User: The target is FliS, a flagellar export chaperone from Enterococcus italicus: MNYQNAQANYLANQILSASPNRLIELLFENAIKQTKLAEMAVEKQDILAIHTHLIKAQKIVSELQQSLNPEVNPELTNDLEALYEFIYQKLVTANINKESKSIQEAQKLLMELLETWQTIMVQQ

The starting nanobody is: QVQLVESGGGLVQPGGSLRLSCAASGFTSNNYLMSWVRQAPGEGFEWVSSIYGDFVTLDGDSAKGRFTTSRDDAKNTLYLQMSNLQPEDTGVYYCATQAVIFLAPTEVSWGQGTQVTVSS

Predicted starting complex, target first:
């Protein structure tokens, strides 16, 4: 790779590097949005909508879980892995039972994660 | 290893439309942010848009209102639908990918680019 390619890659990496932090924040926000829509669907007894929104929330939590690298801060990463697995199972339970309690438990944890993530980004 | 091949560029008149494609392969993880980045002749890189999965899109200022980023999971292909093209949109358009990893730096993979020329 020549000198011009190295400088171009450096500049492009600066443009792209801010996007992953914002993306993680958006993933939390979108997961929370899907849980709120699923709650509304439970109130309407709209079984298809409950399934659709909970599947989307499960997919987002799975993506957050797959974003973890166990070689980076293993204690924190192990704790997050366990927490994401717990949230994921709550969303599965909610989809099986079509009920709000498990949705609300998952939503609360996702909101706490979003607040923590926003704190981390500010302290940089 | 991720491989990216852009296509769909060409010569178009001002006001015209083009759809760029980026065929992606070699994904072993679902945690990839895909982006369009462009470079006008003699200029630096400009971020156009990014998409993650089928549910999060981030647009740069030049993309808002005229460009639409989408993804076809069945074809593993990223698209940039450009409309109302103007001469200042002329440049090389690159597809780029970046794994999203919590609290770790990631490496960006680039395609070879596709030329868009907007001229009378």
């Amino acid at each position: 790779m020549n000198y011009q390619n190295a400088q171009a890659n450096y500049l492009a990496n600066q443009i792209l590097s801010a996007s992953p932090n914002r993306l993680i924040e958006l993933l939390f926000e979108n997961a929370i949005k899907q849980t709120k829509l699923a709650e509304m669907a439970v109130e309407k007894q709209d079984i298809l909508a409950i399934h659709t929104h909970l599947i989307k929330a499960q997919k987002i939590v799975s993506e957050l879980q797959q974003s973890l690298n166990p070689e980076v801060n293993p204690e924190l990463t192990n704790d997050l892995e366990a927490l994401y697995e717990f949230i994921y199972q709550k969303l599965v339970t909610a989809n099986i039972n079509k009920e709000s309690k498990s949705i609300q438990e998952a939503q609360k944890l996702l909101m706490e994660l979003l607040e923590t993530w926003q704190t981390i980004m500010v302290q940089q | 290893q991720v491989q990216l091949v852009e296509s769909g560029g060409g010569l178009v008149q001002p006001g015209g439309s083009l759809r760029l494609s980026c065929a992606a392969s070699g994904f072993t993880s679902n945690n990839y942010l895909m982006s369009w980045v462009r470079q006008a002749p003699g200029e630096g890189f400009e971020w156009v848009s990014s998409i993650y999965g089928d549910f999060v899109t981030l647009d740069g200022d030049s993309a808002k209102g005229r460009f639409t980023t989408s993804r076809d999971d069945a074809k593993n292909t990223l698209y940039l639908q450009m409309s109302n093209l103007q001469p200042e949109d002329t440049g090389v358009y690159y597809c780029a990918t970046q794994a999203v990893i919590f609290l770790a730096p990631t490496e960006v993979s680039w395609g070879q680019g596709t030329q868009v020329t907007v001229s009378s």

Where does it sit?

Model: On a largely helical surface. Its framework covers target Ala12, Ile15 and Leu16, CDR2 meets Leu23, Lys59 and Glu63, and CDR3 reaches Ile24, Ser67 and Trp117. Numbering is sequential along each chain. All structures and binding effects here are computed, not measured, and may be mistaken.

User: What do the binder changes Asn30Lys and Ala96Glu do?

Model: Predicted affinity falls. The original residues only graze target Glu63 and Leu16, respectively, and the candidate cannot be placed reliably. A charge beside greasy Leu16 may be costly, but neither change is tested alone.

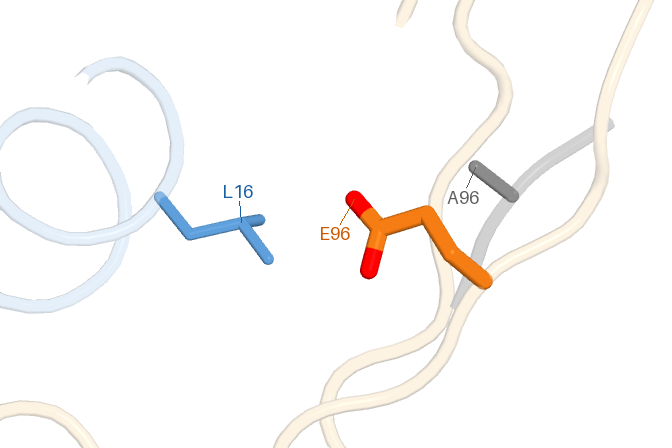
Ala96Glu near target Leu16, with the old side chain gray, the new orange and the target blue. The close-ups each come from a single predicted structure, whose polar contacts are dashed; a bond that most other predictions lack is treated as absent in the text.

User: What about Val56Ala with Val100Phe?

Model: Predicted binding is stronger, making this the current lead. In CDR3, Phe100 keeps valine's contacts with target Leu23 and Ile24 and adds Pro20 and Ser67. In CDR2, Ala56 keeps target Leu26 but loses Leu23. The ring plausibly fills a hydrophobic patch better, though either change could contribute.

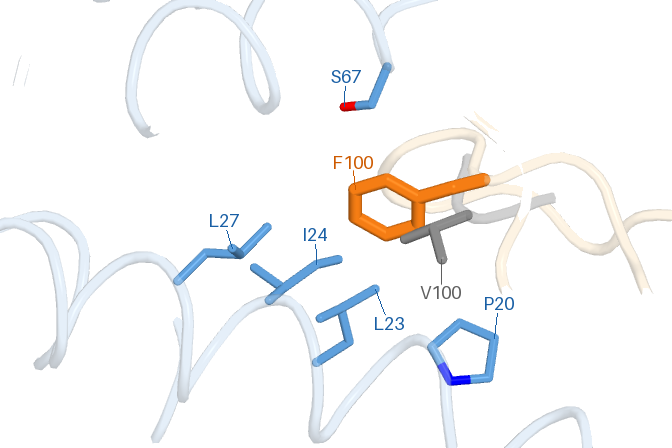
Val100Phe among target Pro20, Leu23, Ile24, Leu27 and Ser67.

User: And Asn31Gln in CDR1?

Model: Predicted affinity rises, and the change stays. Asn31 has no lasting contact, whereas Gln31 hydrogen-bonds to target Glu63, including its backbone, and rests against Gln66. The extra methylene probably brings the amide within reach.

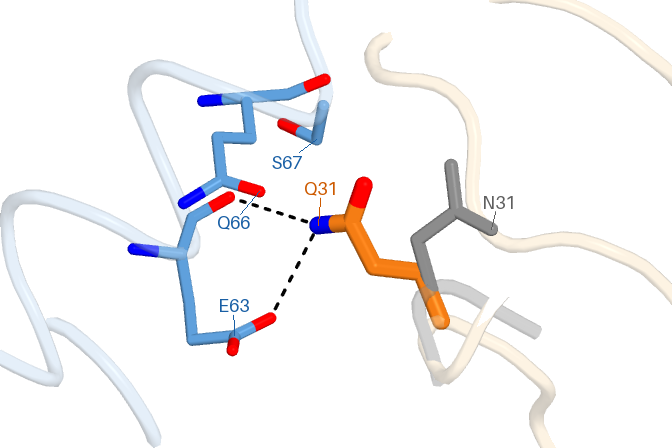
Asn31Gln beside target Glu63, Gln66 and Ser67.

User: How do Tyr52Phe and Phe100Val fare?

Model: Predicted binding is weaker than the current lead's. Phe52 in CDR2 lacks tyrosine's hydrogen bond to target Glu63, and Val100 gives up target Pro20, Leu23 and Leu27. The nanobody shifts, and its Gln31 loses its contacts.

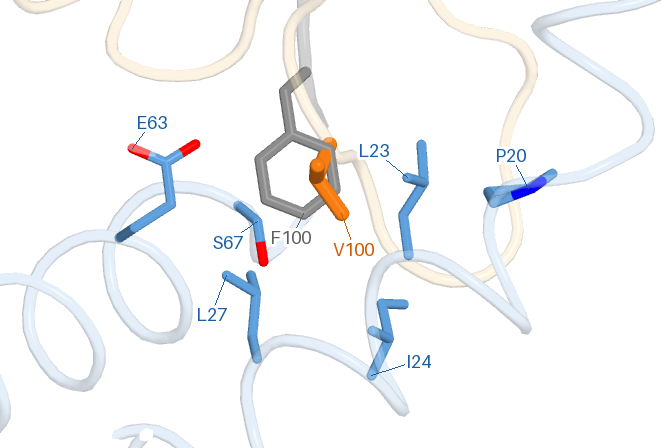
Phe100Val with target Pro20, Leu23, Ile24, Leu27, Glu63 and Ser67.

User: What happens with Phe102Tyr?

Model: Predicted affinity falls sharply. Phe102 in CDR3 nestles among target Ile24, Leu68 and Leu80 and shares a backbone hydrogen bond with Ser67. With tyrosine, no dependable arrangement emerges, suggesting that this greasy pocket tolerates a hydroxyl poorly.

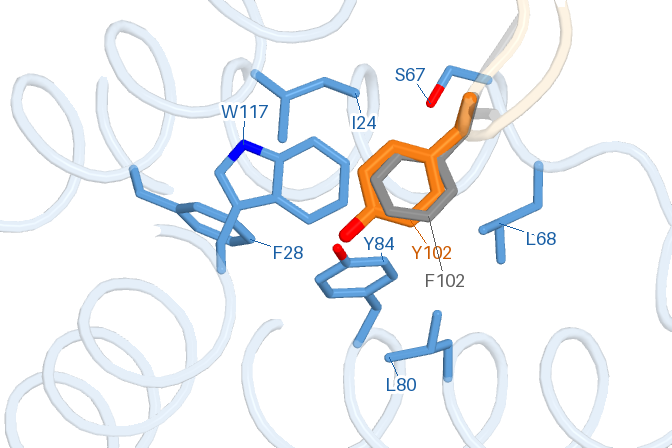
Phe102Tyr among target Ile24, Leu68, Leu80 and Trp117.

User: And Val108Met, further along CDR3?

Model: Predicted binding weakens. Methionine keeps target Leu16 and adds Ala12, but binder Leu33 loses target Ser19 and Pro20, and binder Val37 loses target Leu16. The longer side chain may disturb neighbouring packing.

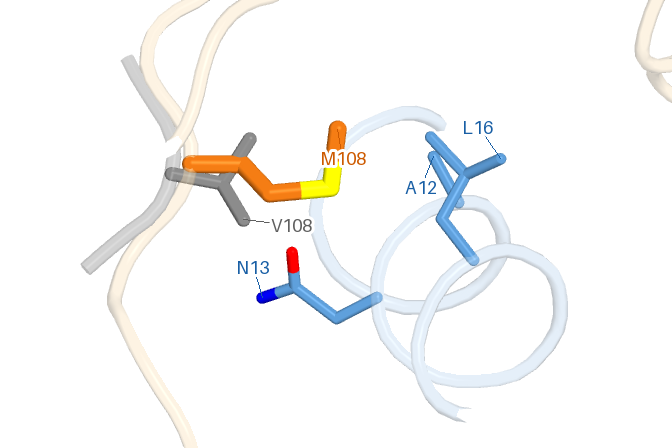
Val108Met beside target Ala12, Asn13 and Leu16.

User: What about Tyr52Met plus Phe102Leu?

Model: Predicted binding is much weaker, and the placement is uncertain. Methionine cannot reproduce tyrosine's hydrogen bond to target Glu63, and leucine offers less surface to target Leu68 and Leu80. Either could matter.

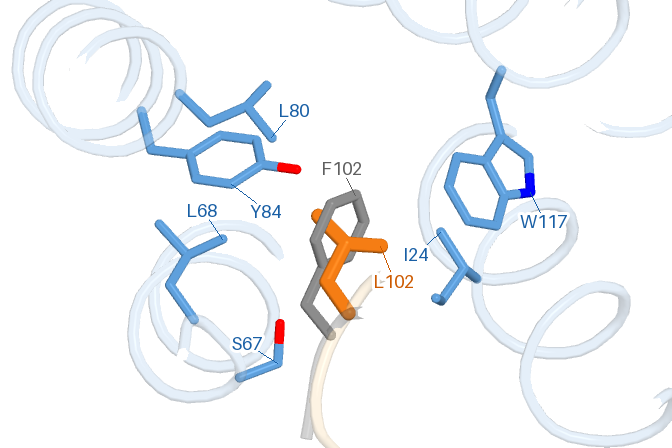
Phe102Leu among target Ile24, Leu68, Leu80 and Trp117.

User: Gln31Asp with Leu103Gly?

Model: Predicted affinity drops steeply, with no trustworthy model of the complex. Aspartate would put a negative charge where glutamine bonds to target Glu63, while glycine removes the CDR3 side chain that leans on target Trp117.

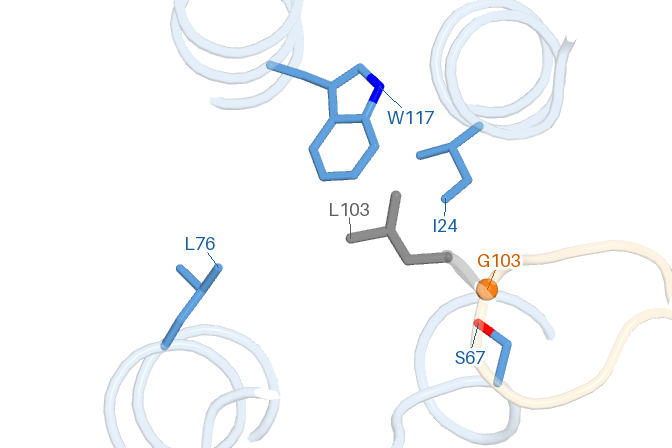
Leu103Gly near target Ile24, Ser67, Leu76 and Trp117.

User: How about Phe55Asn, Leu58Met and Phe100Leu together?

Model: This candidate has far weaker predicted binding. In the current lead, Phe55 lies against target Leu27 and Ile60, Leu58 against target Arg22, Leu23 and Leu26, and Phe100 around target Ile24. Losing both rings may strip away packing, but the new contacts are unresolved.

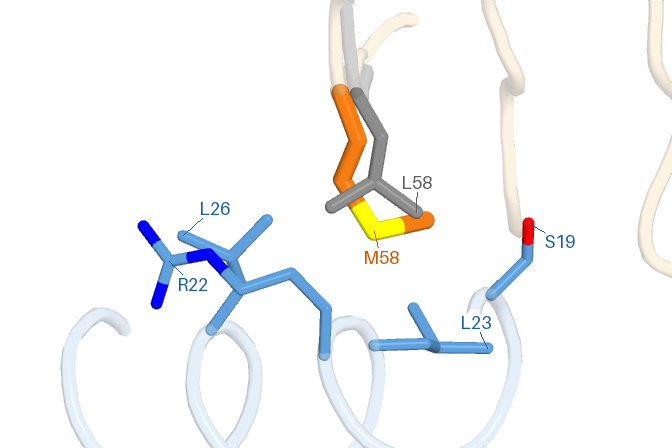
Leu58Met, overlaid on the earlier design's pose, with target Ser19, Arg22, Leu23 and Leu26.

User: And Phe55Gln, Leu58Val and Phe102Trp?

Model: Predicted affinity falls a long way, and no convincing fit appears. The CDR2 changes reduce hydrophobic surface, while tryptophan may crowd the pocket at target Leu68 and Leu80. Their effects cannot be separated.

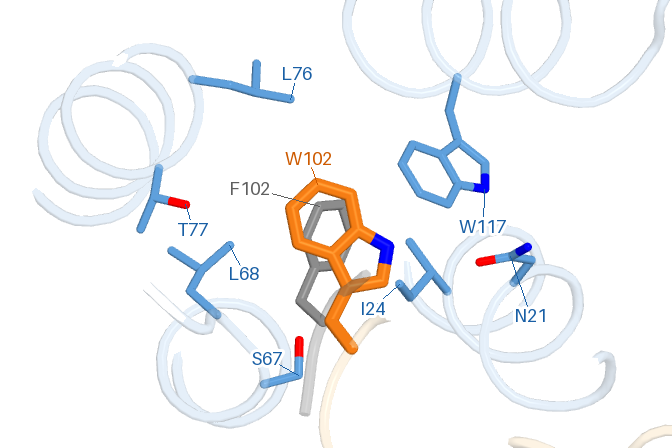
Phe102Trp near target Ile24, Ser67, Leu68 and Trp117.

User: What do Gln31Asn, Tyr52Phe and Ile101Thr give?

Model: Much weaker predicted binding, without a reliable structure. Binder Gln31 and Tyr52 both hydrogen-bond to target Glu63, so replacing them together may loosen that anchor. Ile101 in CDR3 only brushes target Ser67 and Asn69.

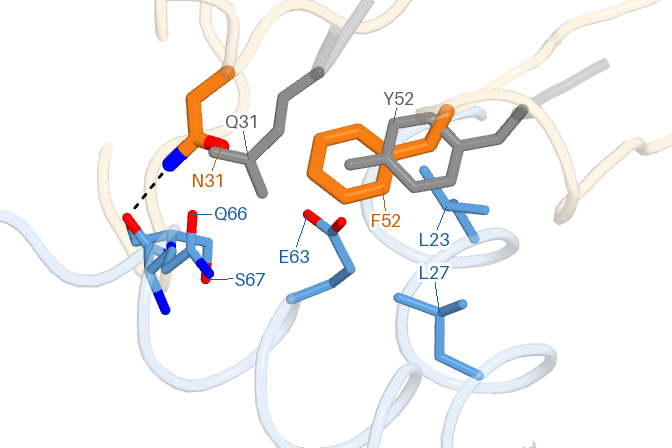
Tyr52Phe and Gln31Asn with target Leu23, Leu27, Glu63 and Gln66.

User: Leu58His with Phe100Val?

Model: Predicted affinity falls heavily, and the docking is unclear. Both original residues touch target Leu23. A more polar histidine and a smaller valine probably cover that hydrophobic area less well.

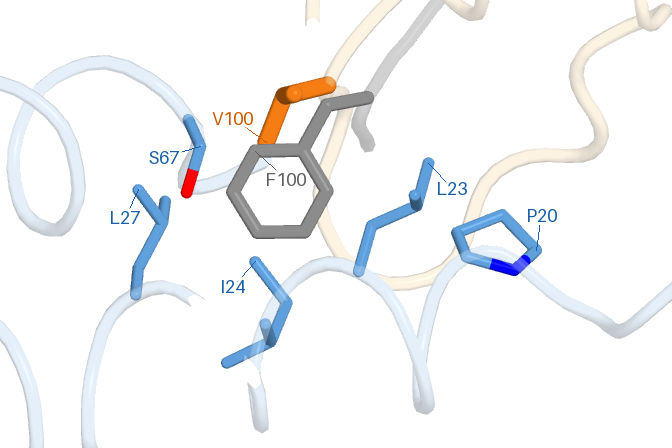
Phe100Val beside target Pro20, Leu23, Ile24 and Leu27.

User: What does Phe102Leu do alone?

Model: Predicted binding is far weaker. Phenylalanine's fit against target Ile24, Leu68 and Leu80 gives way to an uncertain placement. Hydrophobicity alone seems insufficient, so the ring's size and flatness probably matter.

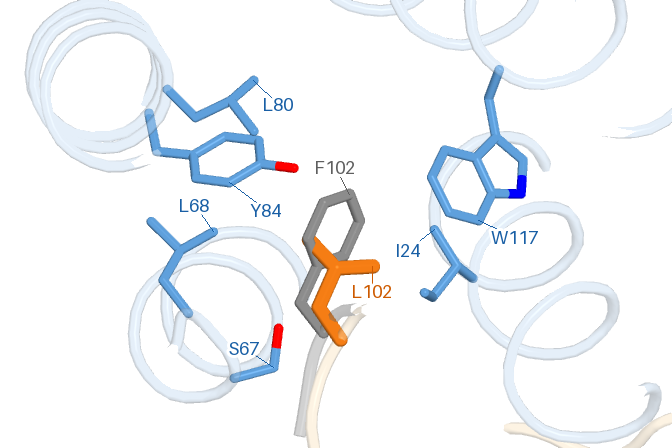
Phe102Leu with target Ile24, Ser67, Leu68, Leu80 and Trp117.

User: How about Leu33Ile and Gly53Asp?

Model: Predicted affinity rises, and this candidate becomes the current lead. Ile33 in CDR1 keeps target Pro20 and trades Ser19 for Leu23, while binder Ser50 gains a hydrogen bond to target Ser19. Unlike glycine, Asp53 in CDR2 lightly touches target Leu27 and Lys59, though binder Phe55 loses both. Repacking and attraction to the lysine may each help.

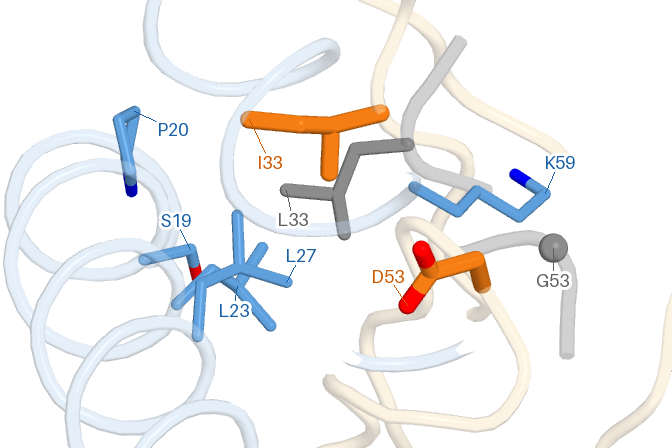
Leu33Ile and Gly53Asp with target Ser19, Pro20, Leu23, Leu27 and Lys59.

User: And Ile33Met with Ser50Tyr?

Model: There is a large fall in predicted affinity, with no clear binding geometry. Tyrosine may be too bulky where serine bonds to target Ser19, and methionine may fit target Pro20 and Leu23 less snugly than isoleucine.

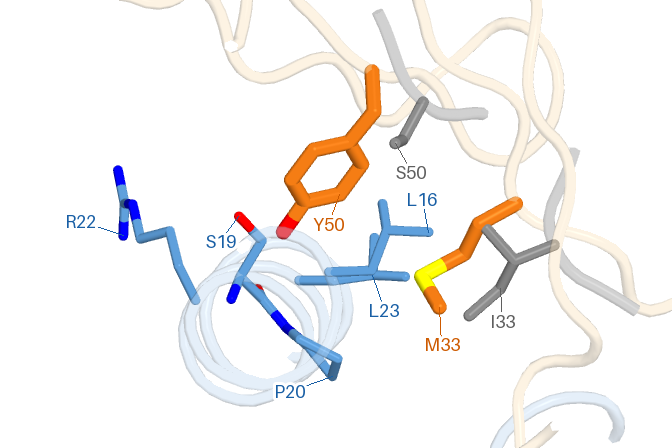
Ser50Tyr and Ile33Met near target Leu16, Ser19, Pro20 and Leu23.

User: What about Tyr52Phe, Thr57Arg and Thr106Ser?

Model: Predicted binding is stronger, and all three join the current lead. Phe52 still touches target Leu27 and Glu63, without the hydrogen bond. Binder position 57 skims target Leu23 and Leu26 before and after, and position 106 has no persistent contact. Elsewhere, binder Phe100 picks up target Leu23, while binder Asp53 comes near the like-charged target Glu63. These contacts do not clearly explain the gain.

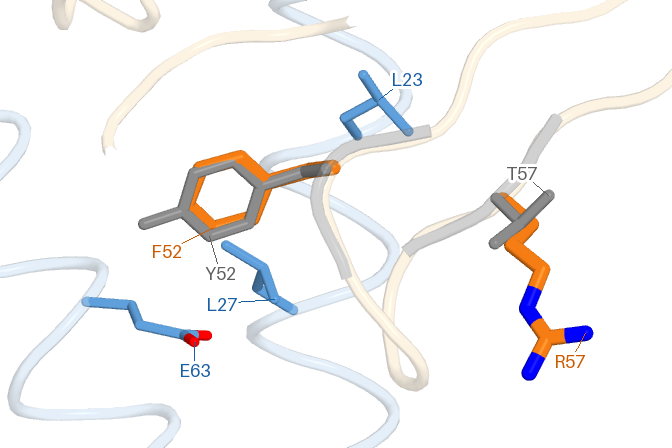
Tyr52Phe and Thr57Arg with target Leu23, Leu27 and Glu63.

User: Asp53Lys with Leu103Ser?

Model: Predicted affinity falls sharply. Lys53 exchanges aspartate's salt bridge to target Lys59 for one to Glu63. Ser103 loses leucine's packing against target Trp117 and merely grazes Val72. That loss may outweigh any benefit from the new bridge, although the charge reversal could itself hurt.

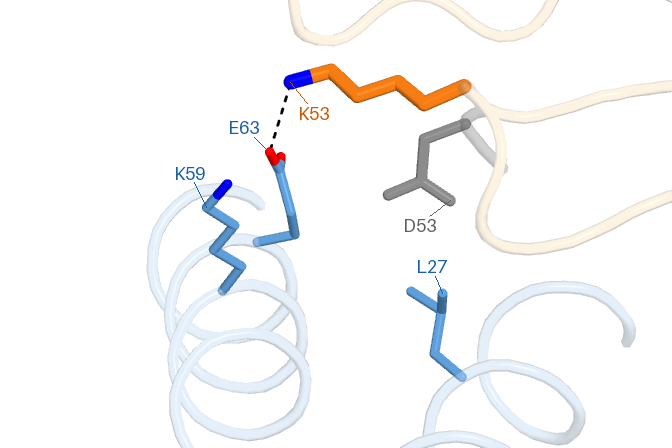
Asp53Lys beside target Leu27, Lys59 and Glu63.

User: Which candidate is best overall?

Model: The one carrying Asn31Gln, Leu33Ile, Tyr52Phe, Gly53Asp, Val56Ala, Thr57Arg, Val100Phe and Thr106Ser. Its predicted binding is far stronger than the starting nanobody's, and its interface is modelled with confidence.

Its sequence is: QVQLVESGGGLVQPGGSLRLSCAASGFTSNQYIMSWVRQAPGEGFEWVSSIFDDFARLDGDSAKGRFTTSRDDAKNTLYLQMSNLQPEDTGVYYCATQAFIFLAPSEVSWGQGTQVTVSS

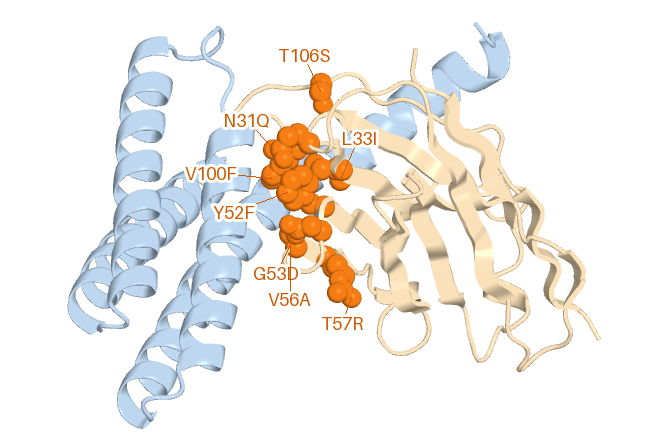
The whole complex, with the target pale blue, the binder pale orange and side chains that differ from the start as orange spheres.

User: So what does this target want from a binder?

Model: The predictions favor closely fitted hydrophobic side chains with polar contacts alongside. The clearest preferences, from single changes, are phenylalanine at binder position 102 for the pocket of target Leu68, Leu80 and Trp117, glutamine at 31 to reach target Glu63, and compact valine at 108 against target Leu16.

Combined changes suggest keeping binder Phe100, Ile33 and Leu58 around target Leu23, binder Phe55 against target Ile60, and binder Leu103 against target Trp117. They also favor a small hydrogen-bonding residue at 50 for target Ser19 and aspartate at 53 near target Lys59. The hydroxyl at binder position 52 appears dispensable in some settings.

The predictions argue against tyrosine or leucine at binder position 102 and methionine at 108. Less certainly, they disfavor tryptophan at 102, smaller residues at 100 or 103, polar replacements at 55, bulk at 50 and a charge at 96.